A phenylalanine on one helix of the target, a four-helix bundle protein from Flavobacteriaceae, marked a binding site otherwise rich in leucine, methionine and lysine. The starting design was a 63-residue minibinder that laid two helices against this surface. All structures and binding outcomes described here came from computational prediction, and none was measured experimentally.

Target sequence: MKFDLESRLIQFSVDIIKVADHSMNNSYSSNHLCKQLIRSSTTAALNYGKAQSAESHKDFLHKMKIALKELKESMMNLKIQKGASLIKNKTEVEN

Starting design: MMLPQIEFDLWLLRANRRAIAALRDATGSRELKRQARELIAEYDEQIREYEALRREVRREAAQ

Here is the predicted structure of the unmutated complex.
């Protein structure tokens, strides 16, 4: 189970890098966002890998919480950049 | 927002959602499962907003 999850997170990070490399040729803003998201995904995978070597169940849970926190930060970064892009490209939209 | 950026952001949101679901399913911790479920709900909200934006952009392009 734990080995299977680690492999999926590593493959997920690899997949993001492959897609980001393809997309980085489209714009500077998109490239910057991709680099931030690669970092978040890589940090999640690294913390899962560290959890496989955890000395206690408490340490394992801590590292998994870090991984979830990074994925939340990734979503928050997308929200910020979407908001900035919509303001630039359209008149104000009331929520 | 241009359509290619919307498609990339949707792809990434969905990929991240899959990773969170895998974490939810793999952990035996009830607290961690709860946190993963909450984050999935936040991701689903953003996916819905991006899907609506994509429909609007596609509709405008078809006119």

Throughout, replaced residues belong to the binder and the residues they touch belong to the target.

## Round 1: Positions 1 and 15

M1F changed the terminal methionine, which lay against the target's Lys82 and Ser85, and A15L enlarged a first-helix alanine touching the target's Phe12. Relative to the starting design, the predicted outcome was a large loss. No reliable complex emerged, and both were dropped. Leucine may have crowded Phe12, but neither replacement was tested alone.

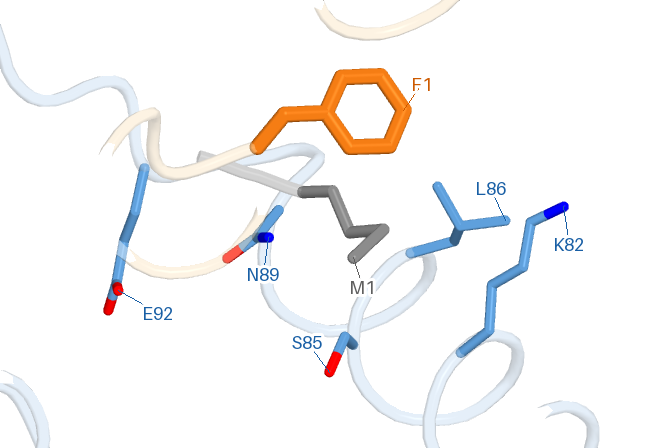
M1F near Lys82 and Ser85, with the old side chain gray, the new one orange and target residues blue. The close-ups each come from a single predicted structure, whose polar contacts are dashed; some don't hold up in repeat predictions, and the text doesn't count them.

## Round 2: Positions 9 and 46

D9N removed a first-helix charge beside the target's Leu78. Q46E added one on the second helix, where glutamine had touched Met75 and Lys79 and hydrogen-bonded to Lys82. Predicted recognition of the target was better, and this became the best design so far. Asn9 kept Leu78 and hydrogen-bonded to Gln81, while Glu46 formed salt bridges with Lys79 and Lys82. Either a neutral amide beside leucine or an acid between lysines could have helped.

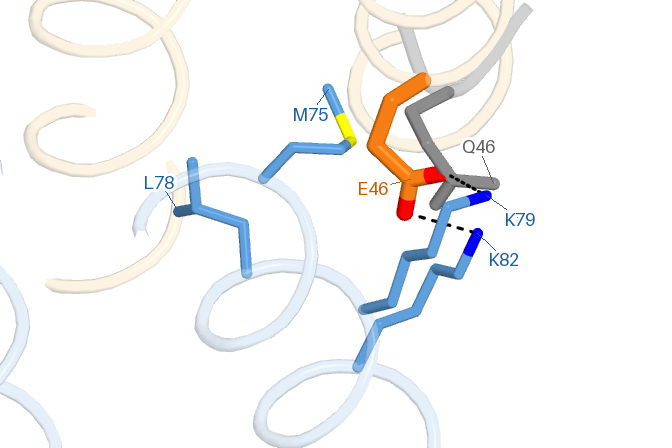
Q46E with the target's Met75, Lys79 and Lys82.

## Round 3: Positions 23, 29, 46 and 49

L23A shortened a leucine resting on the target's Tyr48, Met64 and Leu68, and E46K reversed the charge facing Lys79 and Lys82. S29E and E49N altered residues that only grazed Leu61 and Lys82, respectively. Together they were predicted to strongly disfavor binding and were discarded. The variant could not be placed with confidence; lost hydrophobic surface and repulsion between lysines were both plausible causes.

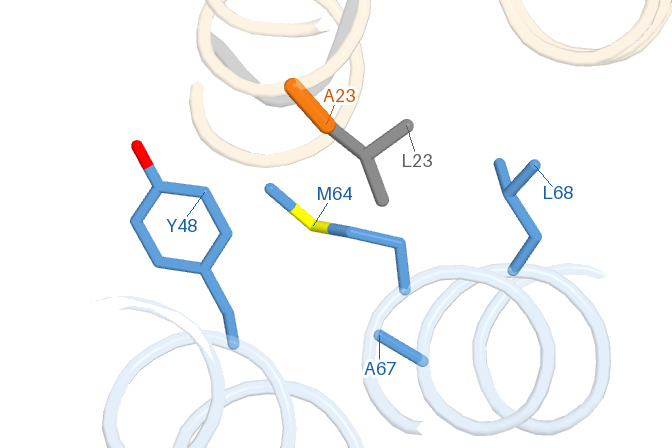
L23A, overlaid on the earlier pose, with the target's Tyr48, Met64 and Leu68.

## Round 4: Positions 8 and 35

F8T removed a first-helix ring covering the target's Val19, Ala20 and Ser23, and Q35E altered a second-helix glutamine in slight contact with Leu68. The pair was computed to lower affinity and was set aside. Thr8 reached only Val19, and Glu35 found no charged partner, suggesting that packing had been surrendered without compensation.

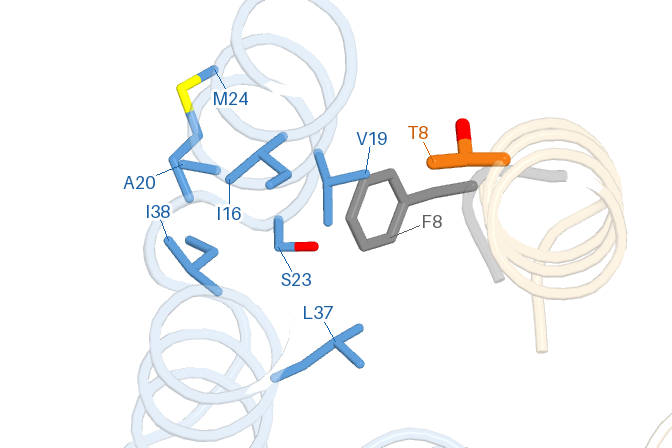
F8T with the target's Val19, Ala20 and Ser23.

## Round 5: Positions 8, 16, 35 and 42

F8T and Q35E returned alongside N16F and E42Q. The binder's Asn16 had touched Leu71 and hydrogen-bonded to Ser41, and its Glu42 had formed a salt bridge with Lys72. The modelled complex appeared more stable than that of the best design so far, and all four were carried forward.

Phe16 spread across the target's Phe12, Ile16, Leu37, Ser41, Leu71 and Ser74. Gln42 lay against Met75, Glu35 now paired with Lys65, and Thr8 made only faint contact. Given round 4, the gain depended on N16F, E42Q or both. An aromatic ring filling a largely hydrophobic hollow was the likelier explanation, though it was not isolated.

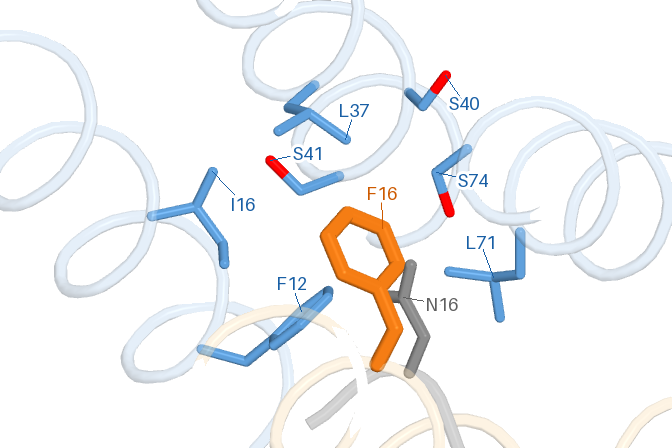
N16F among the target's Phe12, Ile16, Leu37, Ser41, Leu71 and Ser74.

## Round 6: Position 46

E46D shortened the acid that paired with the target's Lys79 and Lys82. Against the best design so far, the predicted result was a loss, so glutamate stayed. Asp46 still touched Lys79 but kept a salt bridge only with Lys82. Its charge was unchanged, so glutamate's extra reach probably mattered.

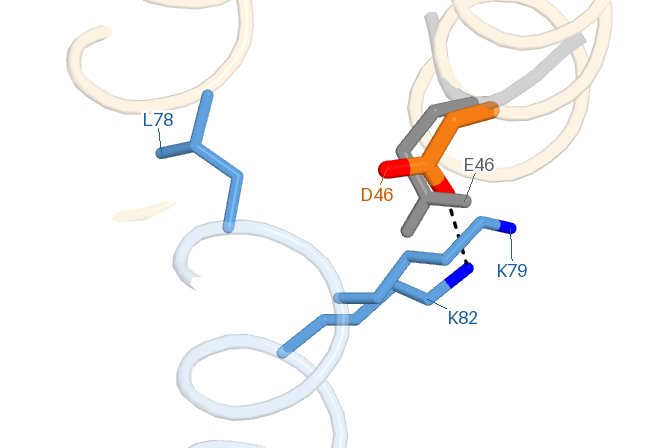
E46D with the target's Lys79 and Lys82.

## Round 7: Positions 5 and 39

Q5Y replaced a first-helix glutamine that brushed the target's Gln81, and L39V shortened a second-helix leucine lying against Leu71 and Lys72. Modelled recognition was much poorer, and neither was kept. Tyr5 merely skimmed Ser85 and Asn89, Val39 lost Leu71, and contacts loosened at binder positions 9, 12 and 16. Valine, shorter and less suited to helices, may have unsettled the hydrophobic core, though tyrosine could have contributed.

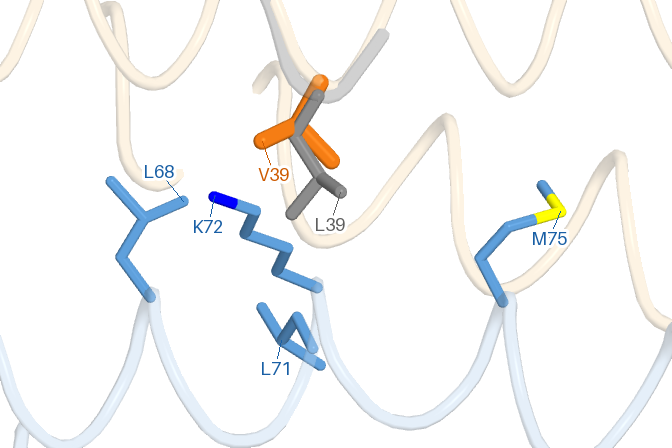
L39V with the target's Leu68, Leu71 and Lys72.

## Round 8: Positions 13 and 23

L13P and L23F changed first-helix leucines, the former touching the target's Leu78 and the latter Tyr48 and Met64. The combination heavily disfavored binding in the prediction and was rejected. Pro13 still met Leu78, and Phe23 touched Met64, Ala67 and Leu68, but the binder's Leu32 lost Leu61 and Met64. Proline may have distorted the helix, or the larger ring may have displaced its neighbors.

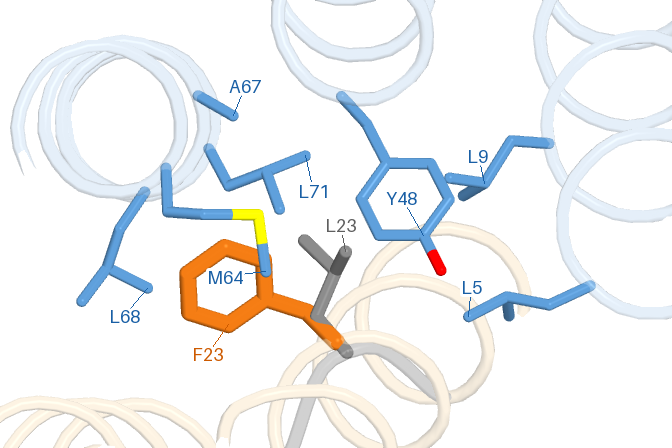
L23F with the target's Tyr48, Met64, Ala67 and Leu68.

## Round 9: Positions 13, 31, 32 and 35

L13F enlarged the leucine on the target's Leu78, while L32A trimmed one touching Leu61, Met64 and Lys65. E31R and E35L removed acids that respectively grazed Lys65 and formed a salt bridge with it. The variant was expected to lower affinity sharply and was abandoned. It yielded no dependable binding arrangement, perhaps because both packing and charge complementarity around Lys65 had been removed.

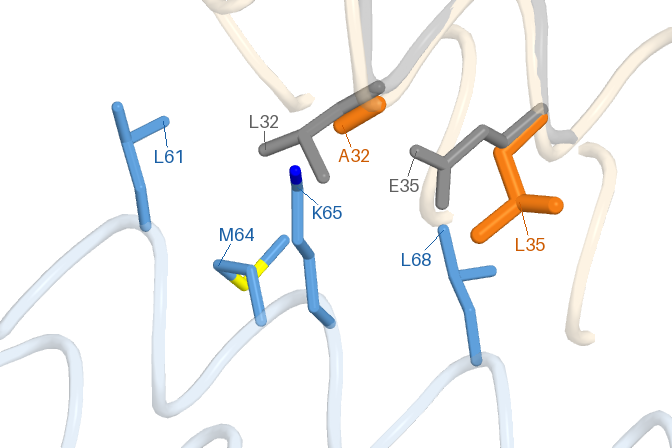
L32A and E35L, overlaid on the earlier pose, with the target's Leu61, Met64 and Lys65.

## Round 10: Position 9

N9T replaced the asparagine resting on the target's Leu78. The predicted complex appeared less stable than that of the best design so far, and asparagine was retained. Thr9 scarcely reached Leu78, suggesting that its short, branched side chain fitted less well. Salt bridges from the binder's Glu35 to Lys65 and Glu46 to Lys79 also disappeared, which the local change did not readily explain.

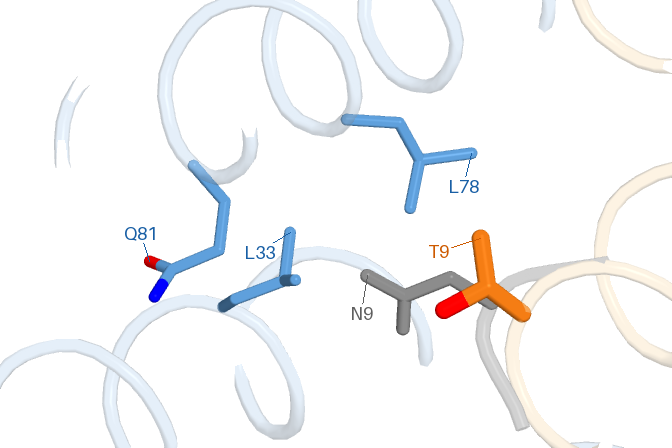
N9T with the target's Leu78 and Gln81.

## Round 11: Position 50

Y50E replaced a second-helix tyrosine that lay along the target's Lys82 and hydrogen-bonded to the backbone of Leu78. The computed outcome was a loss, and tyrosine stayed. Glu50 formed a salt bridge with Lys82, but the backbone bond vanished, as did the binder's Asn9 contact with Leu78 and Leu12 contact with Leu37. An exposed ion pair apparently could not substitute for the ring and its hydroxyl.

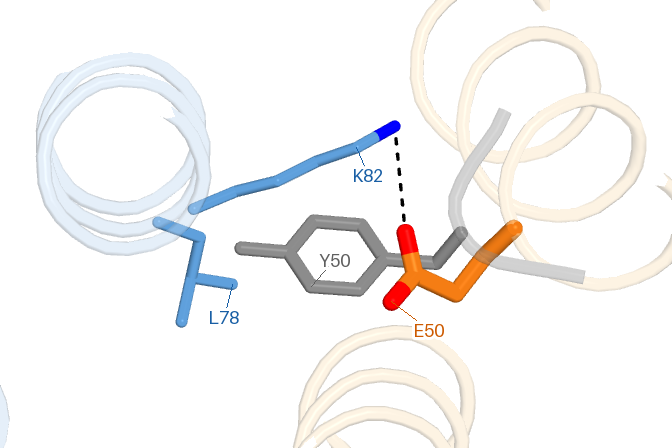
Y50E with the target's Leu78 and Lys82.

## Round 12: Position 43

Y43P replaced a tyrosine in the middle of the second helix that touched the target's Met75 and hydrogen-bonded to the backbone of Leu71 and Met75. Predicted recognition was far poorer, and the replacement was discarded. No credible complex was obtained. Proline offers neither an aromatic ring nor a hydroxyl and tends to kink helices, so lost contacts and a damaged fold were both possible.

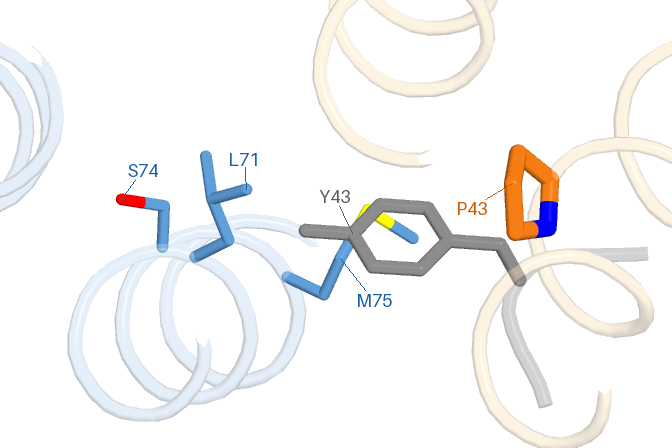
Y43P with the target's Leu71 and Met75.

## Round 13: Positions 9, 35, 39 and 43

N9F put a ring at the position touching the target's Leu78, and E35F replaced the partner of Lys65. L39A and Y43H reduced residues that had engaged Leu71 and Lys72, and Leu71 and Met75, respectively. The set was predicted to disfavor binding severely and was not kept. Its placement was too uncertain to interpret, although thinning the contacts around Leu71 was a reasonable suspect.

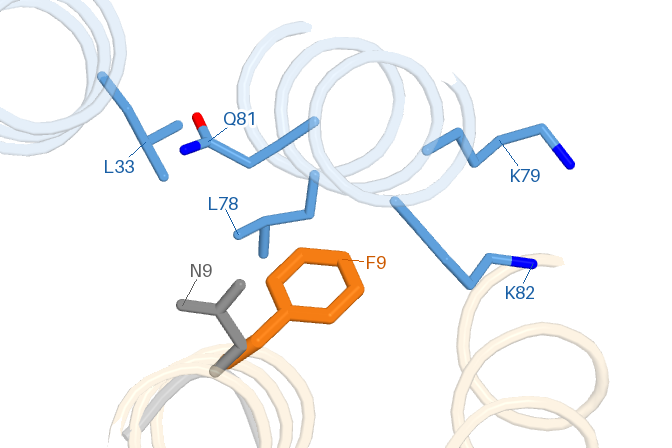
N9F, overlaid on the earlier pose, with the target's Leu78, Gln81 and Lys82.

## Round 14: Positions 12, 13, 20 and 29

L12V shortened a first-helix leucine touching the target's Val19, Leu37 and Leu78, and L13Q made another Leu78 contact polar. I20L reshaped the residue on Leu71, and S29V changed a loop serine close to Leu61. Predicted affinity fell steeply, and all four were dropped. No trustworthy structure resulted. Reduced hydrophobic cover around Leu78 was one possible cause.

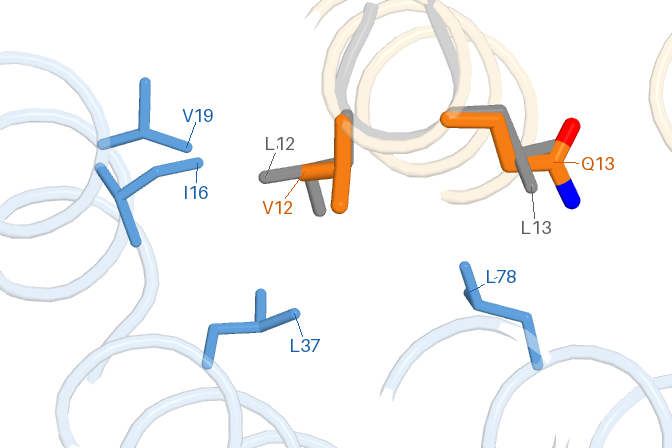
L12V and L13Q with the target's Val19, Leu37 and Leu78.

## Round 15: Positions 8, 11, 32 and 46

T8S altered a marginal contact with the target's Val19 and Ser23, and W11K replaced a tryptophan lying on Asp15 and Val19. L32V shortened the leucine against Leu61, Met64 and Lys65, and E46Q neutralized the partner of Lys79 and Lys82. The modelled complex appeared much less stable than that of the best design so far, which was retained.

Ser8 remained marginal, Lys11 hardly reached Val19, Val32 kept only Met64, and Gln46 touched Met75 and Lys79 without salt bridges. These separate losses probably added up.

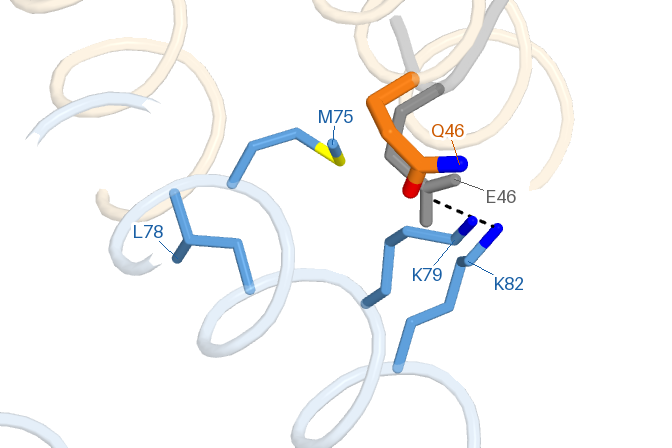
E46Q with the target's Met75, Lys79 and Lys82.

## Round 16: Position 29

S29L enlarged the serine in the loop between the binder's helices, which had only glanced against the target's Leu61. The predicted outcome was essentially unchanged, and serine stayed. Leu29 reached Phe60, but a contact at the rim of the site may have buried too little surface to matter.

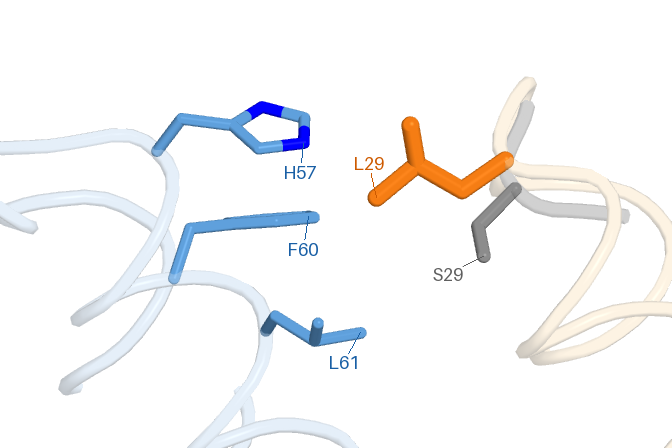
S29L with the target's Phe60 and Leu61.

## Round 17: Position 39

L39R introduced a positive charge where leucine had rested on the target's Leu71 and Lys72. Computed recognition was far poorer, so leucine was kept. The binder could not be positioned reliably. Arginine probably suited neither the hydrophobic Leu71 nor the like-charged Lys72. Together with the valine and alanine variants, this suggested a need for a full-sized nonpolar side chain.

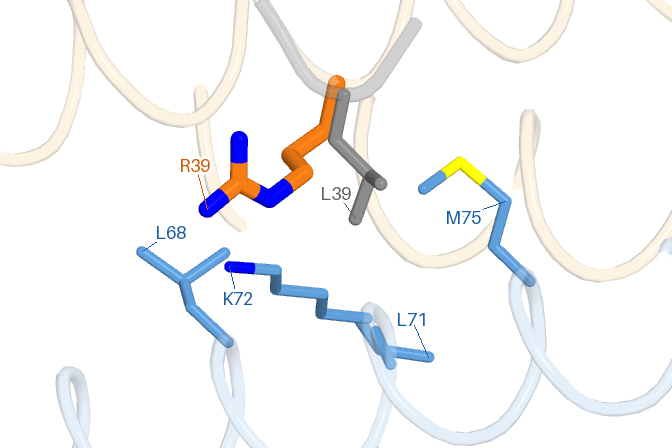
L39R with the target's Leu68, Leu71 and Lys72.

## Round 18: Positions 32, 36, 46 and 53

L32E charged the residue against the target's Leu61, Met64 and Lys65, and E46K reversed the charge facing Lys79 and Lys82. A36G and L53F changed residues in slight contact with Leu68 and Leu86, respectively. These second-helix replacements were predicted to disfavor binding and were not adopted.

The binder took up a different pose. Glu32 hydrogen-bonded to His57, Gly36 brushed Leu61, Lys46 moved to Leu68 and Lys72, and Phe53 covered Met75, Leu78, Lys79 and Lys82. The new charges may have made the original alignment unfavorable.

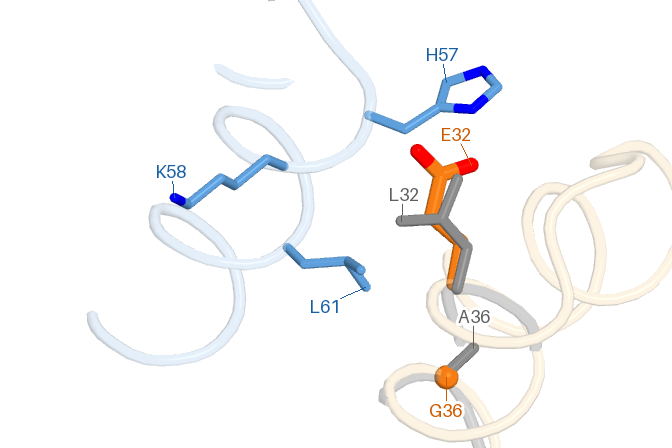
L32E and A36G with the target's His57, Lys58 and Leu61, the old binder overlaid on the new pose.

## Round 19: Position 12

L12F enlarged the leucine touching the target's Val19, Leu37 and Leu78. The variant was predicted to enhance affinity and was adopted. The binder's new Phe12 kept those contacts and added Ile16 and Ala20, while its Phe16 reached Leu78 and its Leu23 regained Leu68. The ring probably filled spare hydrophobic space, including some by Ala20 that the binder's Phe8 had once covered.

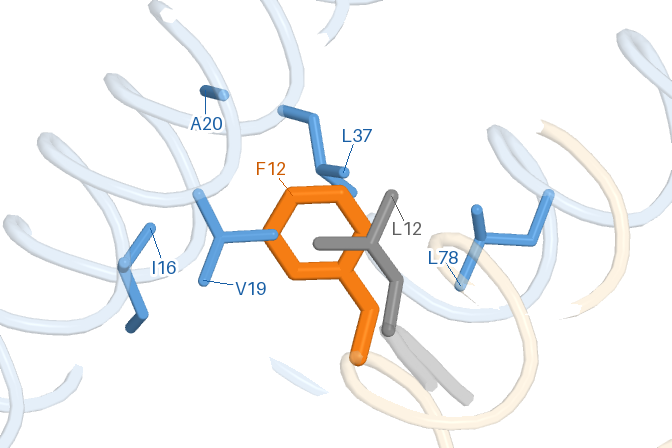
L12F among the target's Ile16, Val19, Ala20, Leu37 and Leu78.

## What the predictions favored

The round 19 design was the best overall, with a confidently modelled interface and far better predicted binding than the start. It carried F8T, D9N, L12F, N16F, Q35E, E42Q and Q46E.

Final design: MMLPQIETNLWFLRAFRRAIAALRDATGSRELKREARELIAQYDEEIREYEALRREVRREAAQ

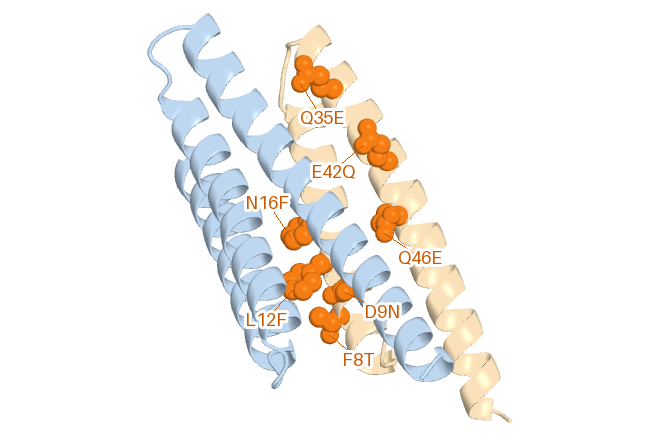
The final complex, with the target pale blue, the binder pale orange and side chains differing from the start as orange spheres.

The predictions favored a hydrophobic center, with phenylalanines at binder positions 12 and 16 filling the surface formed by the target's Phe12, Ile16, Val19, Leu37, Leu71 and Leu78. Only the gain at position 12 was isolated. Around them, the best design retained Trp11, Leu13, Ile20, Leu23, Leu32 and Leu39, although most were tested only in combination. The binder's Tyr43 and Tyr50 added packing and hydrogen bonds to the target's backbone.

At the edges, the favored design set acids against the target's lysines: Glu31 and Glu35 against Lys65, Glu46 against Lys79 and Lys82, and Glu49 against Lys82. Glutamate outperformed aspartate at binder position 46, and asparagine outperformed threonine at position 9, while loop position 29 tolerated either serine or leucine. The predictions argued against proline within the helices, positive charge facing the lysines, smaller or charged residues at the hydrophobic contacts, and trading Tyr50 for a salt bridge.